Interviewer: The target is a copper resistance protein from Burkholderiaceae, possibly just one domain of it.

Target sequence: MNQLNYRWYRCLAPLAAFIATVAFTSSAFAHAMPQKEVPAPTTTVAAPQQVSITFDDPLEPAFSTLTLTNAKGQRVTKNKSQVAADNHKLMTLVLPALSPGRYTAHWAAVALDGHRTHGEYSFRVK

Starting binder: QQQRYEEDDDPLFRELFQAYRELVYALEQAARRGRASEEDRREIRALIQALQRLVYRYQQYRYGQDDFLDEELVEGILEIIASL

A model of the two together, with the target as the first chain:
Amino acid sequence: MNQLNYRWYRCLAPLAAFIATVAFTSSAFAHAMPQKEVPAPTTTVAAPQQVSITFDDPLEPAFSTLTLTNAKGQRVTKNKSQVAADNHKLMTLVLPALSPGRYTAHWAAVALDGHRTHGEYSFRVK
Amino acid sequence: QQQRYEEDDDPLFRELFQAYRELVYALEQAARRGRASEEDRREIRALIQALQRLVYRYQQYRYGQDDFLDEELVEGILEIIASL
């Protein structure tokens, strides 16, 4: 018998927690929308170490992403964004050292009922 | 123009999301039992294959769109499948 073939179970524990909630999602249109962006849109800030967005609904981590591009449209990092394990409304992208200039955040958010929203916004680094 | 968002009501994306949910549910049920029966393994394998087909169909559908977000989605789902 396969005594040690449970490796794939270990990778899926966080994902399993979201399945039960989708079946009971309210009939209200639960589209996850940004409530707070850090850095805030259209601001000029010192080079941040991360970009984060707090949404008004919990996110499905496997389907939600955040990327950042420089003024030339090039991605600043290959790091994947993460939905915080202790707050599923918070998505964060850890950044390398950024040069001064304009940056555009690109986000896609999938609520627990499967609705996808996406958008973008910009900020400057001084 | 600073905060724009668009709702994405794509039927193929909805199929992809549904297939993913079915796979996760099947894996959760097997994990809860502490071991996977022969029937569980067959079902999970079929669900993985169905999800893989939908991922590739979604890539074909989005081909040429140069959308970083869709590339991240596809890569992430394929990585999850590979870890199984």

Designer: Every structure and change in binding here is predicted, not measured.

Interviewer: Are the binder replacements R4->L, F13->Y and G76->A neutral for binding?

Designer: No, they're predicted to be detrimental, and the binder can't be placed reliably. Originally, R4 hydrogen-bonds backbone to backbone with target E120, G76 grazes target K80, and F13 rests against target F63, V110 and R116. Tyrosine's hydroxyl may suit that greasy patch poorly, but no replacement is isolated.

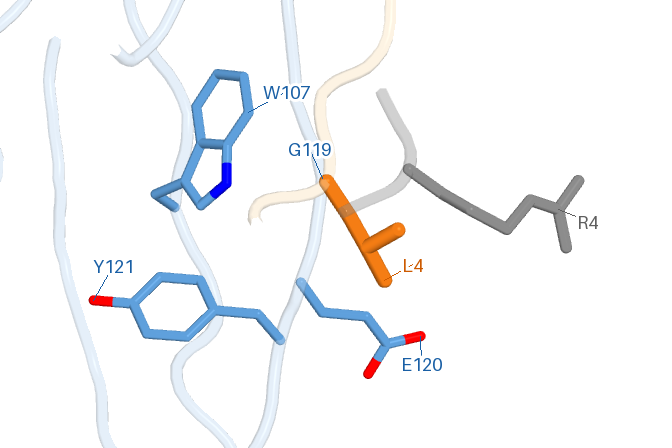
R4->L overlaid on the earlier pose near target W107, G119, E120 and Y121, with the old side chain gray, the new orange and target residues blue. Here and below, any dashes link polar atoms that lie close in one sampled model; the discussion ignores those that don't recur across predictions.

Interviewer: Would Q3->P hurt how this binder sticks?

Designer: No, likely no real effect. Proline gives up the loop's hydrogen bond to target E37, which seems dispensable. The starting design remains the running best.

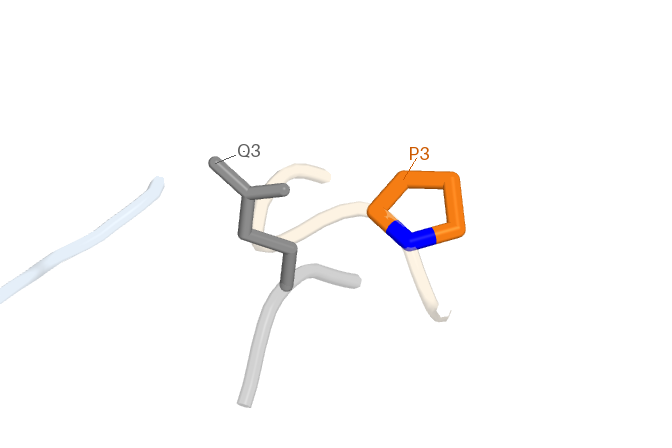
Q3->P, with no target residue close enough to draw.

Interviewer: Are Y5->S, E6->K and R21->W an upgrade?

Designer: No, a predicted downgrade, with no trustworthy pose. Beforehand, loop residue Y5 lies against target M33 and W107, E6 pairs backbones with target H118, and R21 brushes target I19. Losing the ring or reversing the charge could matter, as could tryptophan's bulk.

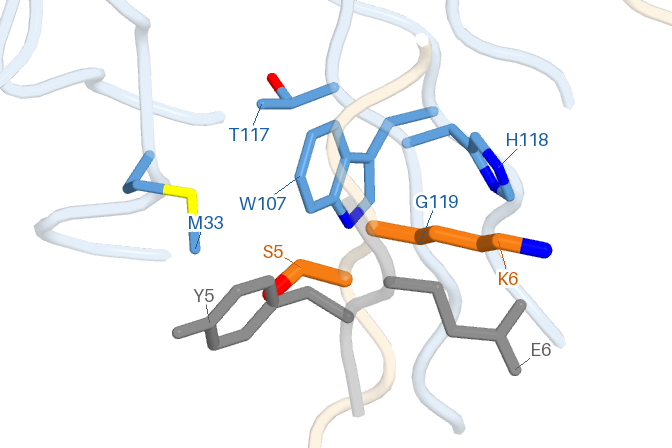
Y5->S and E6->K near target M33, W107 and H118.

Interviewer: Is E7->I a neutral change?

Designer: No, it's predicted to be beneficial, and becomes the running best. Both side chains lean from the loop onto target H31. Isoleucine may cover that ring without the cost of burying a charge, though the binder also repositions.

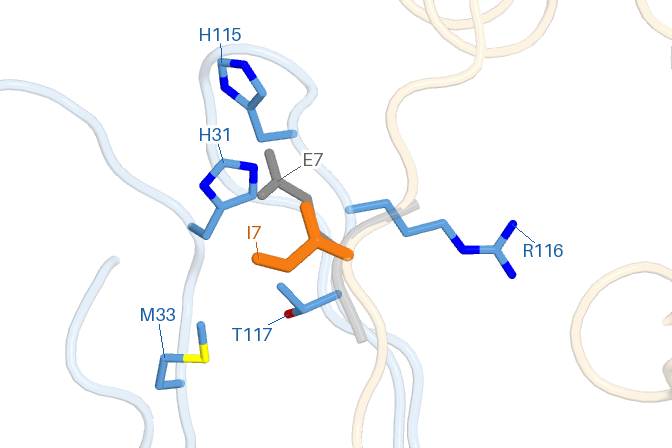
E7->I near target H31 and M33.

Interviewer: Would A31->T, I80->E and S83->A hurt?

Designer: Yes, they're predicted to hurt, and the binder sits differently. Position 31 stays off the target, position 80 loses its faint touch on target A62, and A83 grazes target R10. Those contacts explain little.

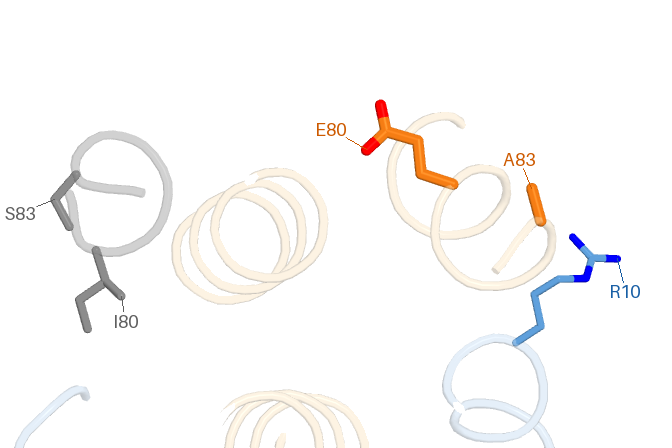
S83->A and I80->E, with target R10.

Interviewer: Is R45->Q an upgrade?

Designer: No, more of a predicted sidegrade, so it isn't kept. This second-helix arginine only skims target L4, and glutamine lets go at little apparent cost.

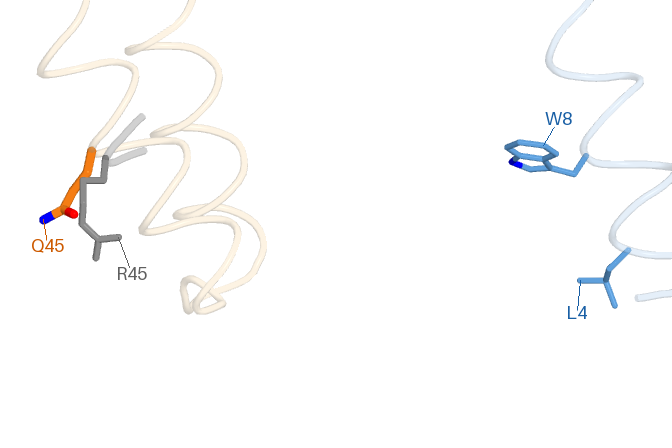
R45->Q near target L4 and W8.

Interviewer: Are F68->D, L73->P and S83->A neutral?

Designer: No, detrimental in the prediction. Position 68 loses a light touch on target T67, and 83 stays clear. L73 presses on target F63, which proline merely grazes, and proline may also distort the third helix. Binder E79 gains target K80, but binder Y58 loses its hydrogen bond to target R116, and binder L69 leaves target H106 and W107.

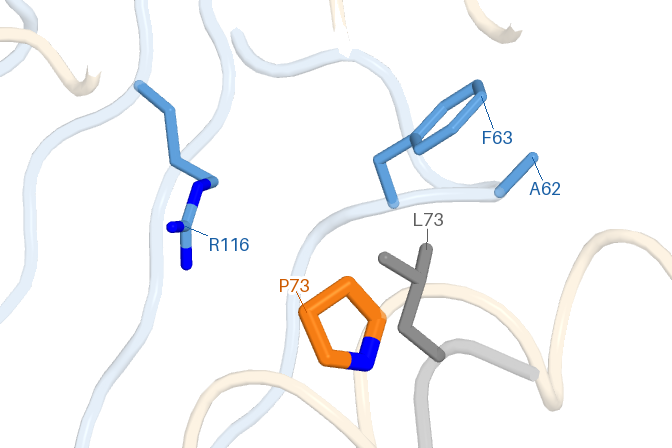
L73->P near target A62, F63 and R116.

Interviewer: Would Q1->Y hurt?

Designer: No, likely no real effect, and the running best stands. The binder moves somewhat, and its tip trades glancing contact with target T42 and R102 for equally loose contact with T42 and Y121.

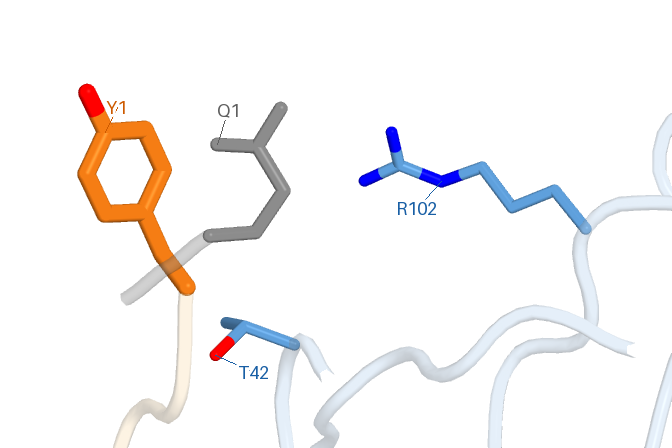
Q1->Y near target T42 and R102.

Interviewer: Are Y5->Q and A36->V an upgrade?

Designer: No, a computed downgrade. Position 5 gains a backbone hydrogen bond with target H118 but abandons target M33 and W107, while loop position 36 stops brushing target Y9. The bond may not repay the lost aromatic contact, though valine could share the blame.

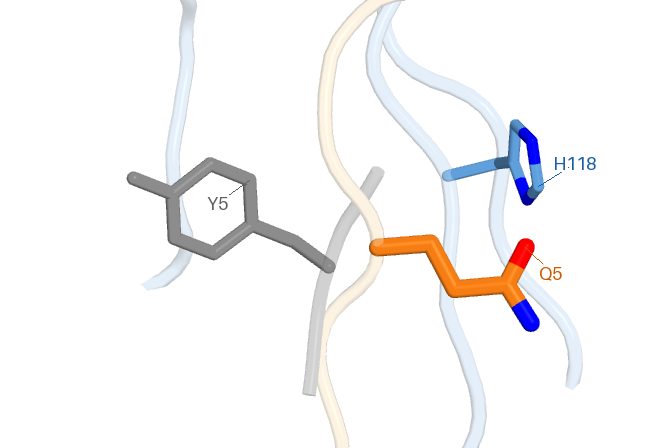
Y5->Q with target H118.

Interviewer: Are F17->N and Y20->L neutral?

Designer: No, they're predicted to be severely detrimental, leaving no dependable pose. In the running best's first helix, F17 nestles among target E60, F63, V110, D113 and G114, and Y20 covers target E60, A62 and F63. Smaller side chains probably can't replace both rings.

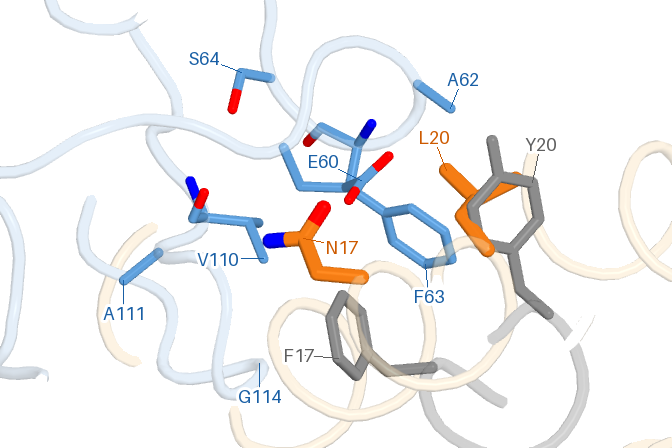
F17->N and Y20->L overlaid on the earlier pose near target E60, A62, F63 and V110.

Interviewer: Would F13->P, L27->F and A82->Q hurt?

Designer: Yes, they're predicted to hurt badly, and placement becomes uncertain. F13 normally meets target F63, V110 and R116, L27 meets target L12, and A82 is uninvolved. Proline removes a ring and may strain the first helix, but crowding at 27 is also possible.

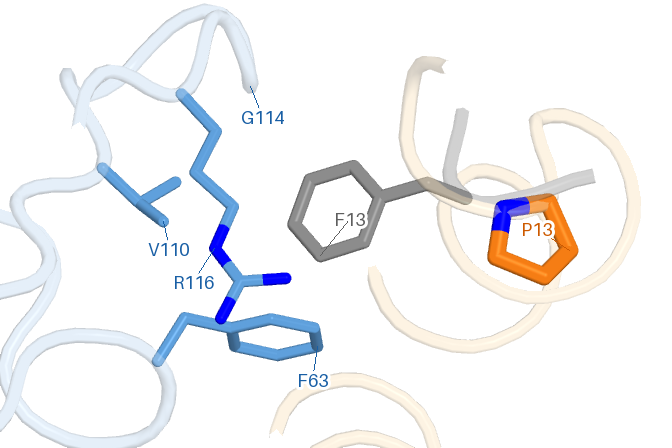
F13->P overlaid on the earlier pose near target F63, V110 and R116.

Interviewer: Are Q60->A and L73->M an upgrade?

Designer: Yes, a predicted upgrade, and both join the running best. Binder position 60 is off the interface either way, while 73 stays against target F63. Flexible methionine may fit that ring better, or alanine may steady the second helix.

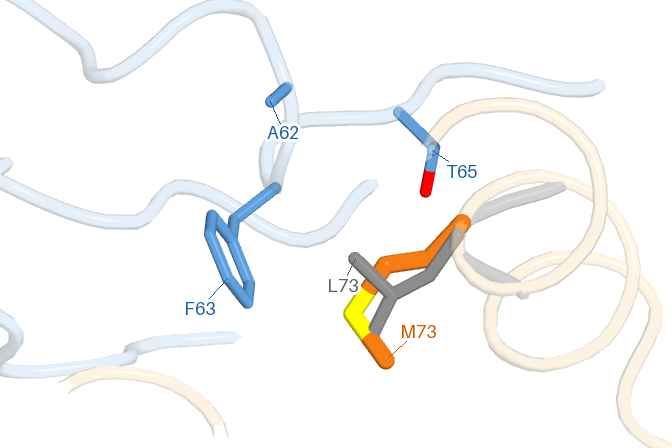
L73->M near target A62, F63 and T65.

Interviewer: Are Q2->N, L69->N and I77->L neutral?

Designer: No, they're predicted to be highly beneficial, giving a new running best. L69 lies across target T65, H106, W107 and A108. Asparagine stays against T65 and A108 while hydrogen-bonding to T65 and the H106 backbone. N2 newly brushes target E120, and 77 remains on target F63. An amide plausibly suits these polar strand groups, though the credit belongs to the trio.

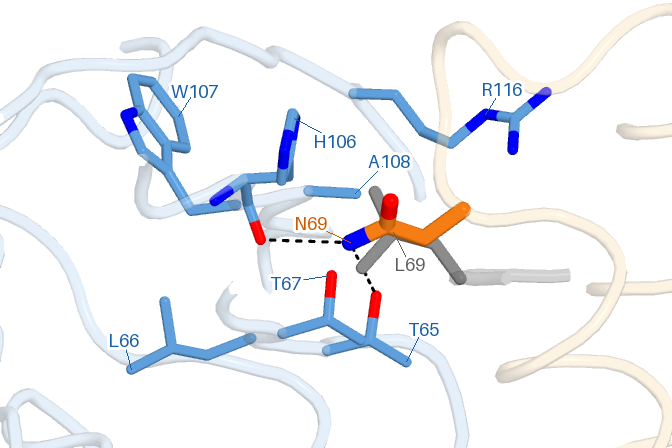
L69->N near target T65, H106, W107 and A108.

Interviewer: Would G76->N and S83->A hurt?

Designer: Yes, a large loss is predicted. Position 76 no longer grazes target K80, and 83 stays clear. The binder slides: its F13 and L16 leave target F63, and F13 also leaves target R116. New contacts with target H115, L112 and F63 apparently don't compensate.

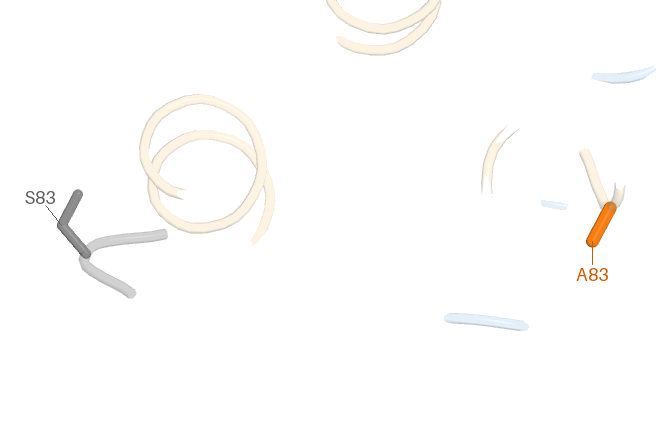
S83->A, with no target residue close enough to draw.

Interviewer: Are Y25->H and E39->R an upgrade?

Designer: No, a steep predicted downgrade. Position 25 loses a slight touch on target I19, and 39 contacts the target in neither form, so local contacts hardly explain it. The binder again slides, pulling its F13 and L16 off target F63 as its V55 and Q59 take hold there.

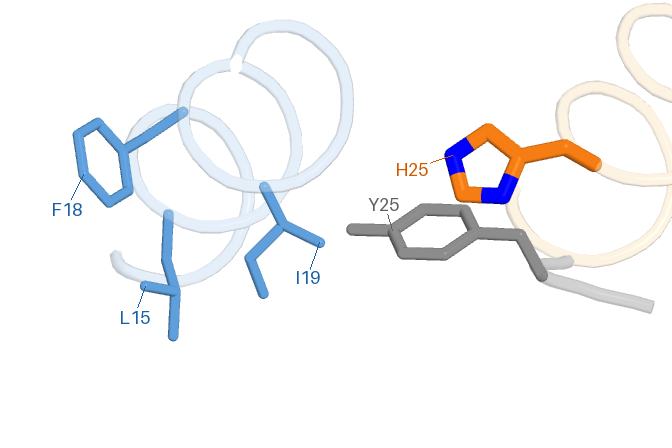
Y25->H near target L15, F18 and I19.

Interviewer: Are N2->A and F68->Y neutral?

Designer: No, strongly detrimental in the model. Position 2 stops brushing target E120, and binder F17 gains target L112. Loop residue F68 now lies against target R116 and H118, and tyrosine loses both. Perhaps its hydroxyl doesn't fit, though that replacement isn't isolated.

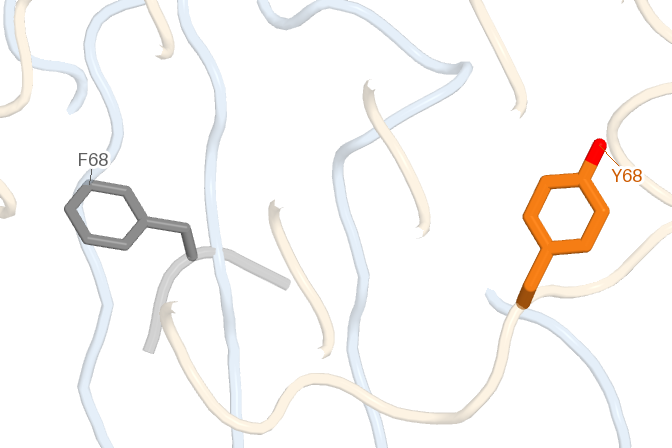
F68->Y, with no target residue close enough to draw.

Interviewer: Would L16->F and E72->Q hurt?

Designer: Yes, they're expected to hurt greatly, and no convincing pose emerges. L16 fits against target F63, where a ring might crowd. E72 rests on target T65 and T67 and forms salt bridges with target R75 and K80, which uncharged glutamine cannot do.

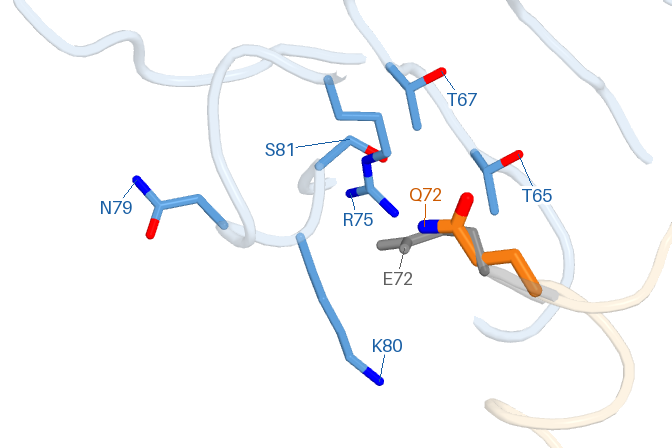
E72->Q near target T65, T67, R75 and K80.

Interviewer: Is Y5->S alone an upgrade?

Designer: No, a major predicted downgrade. Tyrosine here only skims target T117 and H118, and serine skims H118 and G119. Yet binder N69 loses its hold on target T65, hydrogen bond included, so the ring may support the interface indirectly.

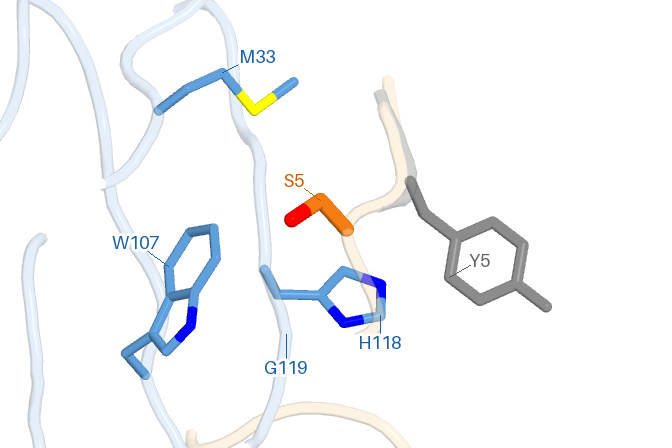
Y5->S near target M33, W107, H118 and G119.

Interviewer: Which design is best overall?

Designer: The one carrying Q2->N, E7->I, Q60->A, L69->N, L73->M and I77->L. It's predicted to bind far better than the start, with a confidently modelled interface.

Final sequence: QNQRYEIDDDPLFRELFQAYRELVYALEQAARRGRASEEDRREIRALIQALQRLVYRYQAYRYGQDDFNDEEMVEGLLEIIASL

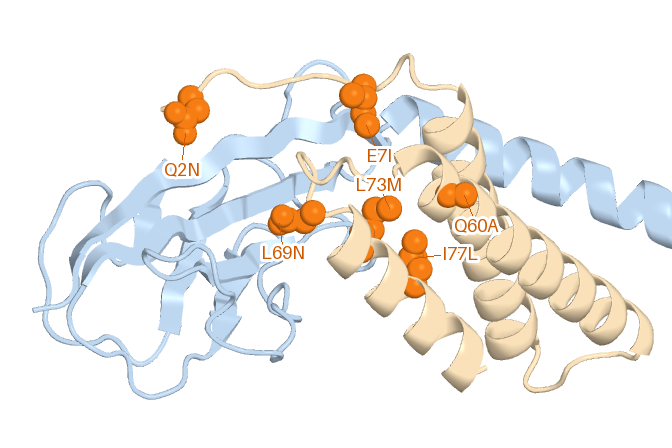
The final complex, with the target pale blue, the binder pale orange and side chains differing from the start as orange spheres.

Interviewer: What does this target want from a binder?

Designer: The predictions favor a hydrophobic cradle around target F63: binder rings at 13, 17 and 20, with nonpolar L16, M73 and L77. Target R116 takes a hydrogen bond from binder Y58, a salt bridge from D70 and cover from F68. They also favor a small amide at binder 69 for target T65 and H106, and acids at binder 72, 75 and 79 facing target K80, with 72 also reaching target R75.

In the binder's opening loop, they favor tyrosine at 5 and isoleucine over glutamate at 7. They argue against shrinking the interface rings, putting proline in the contact helices or removing the charge at 72, although most of that evidence comes from combined replacements.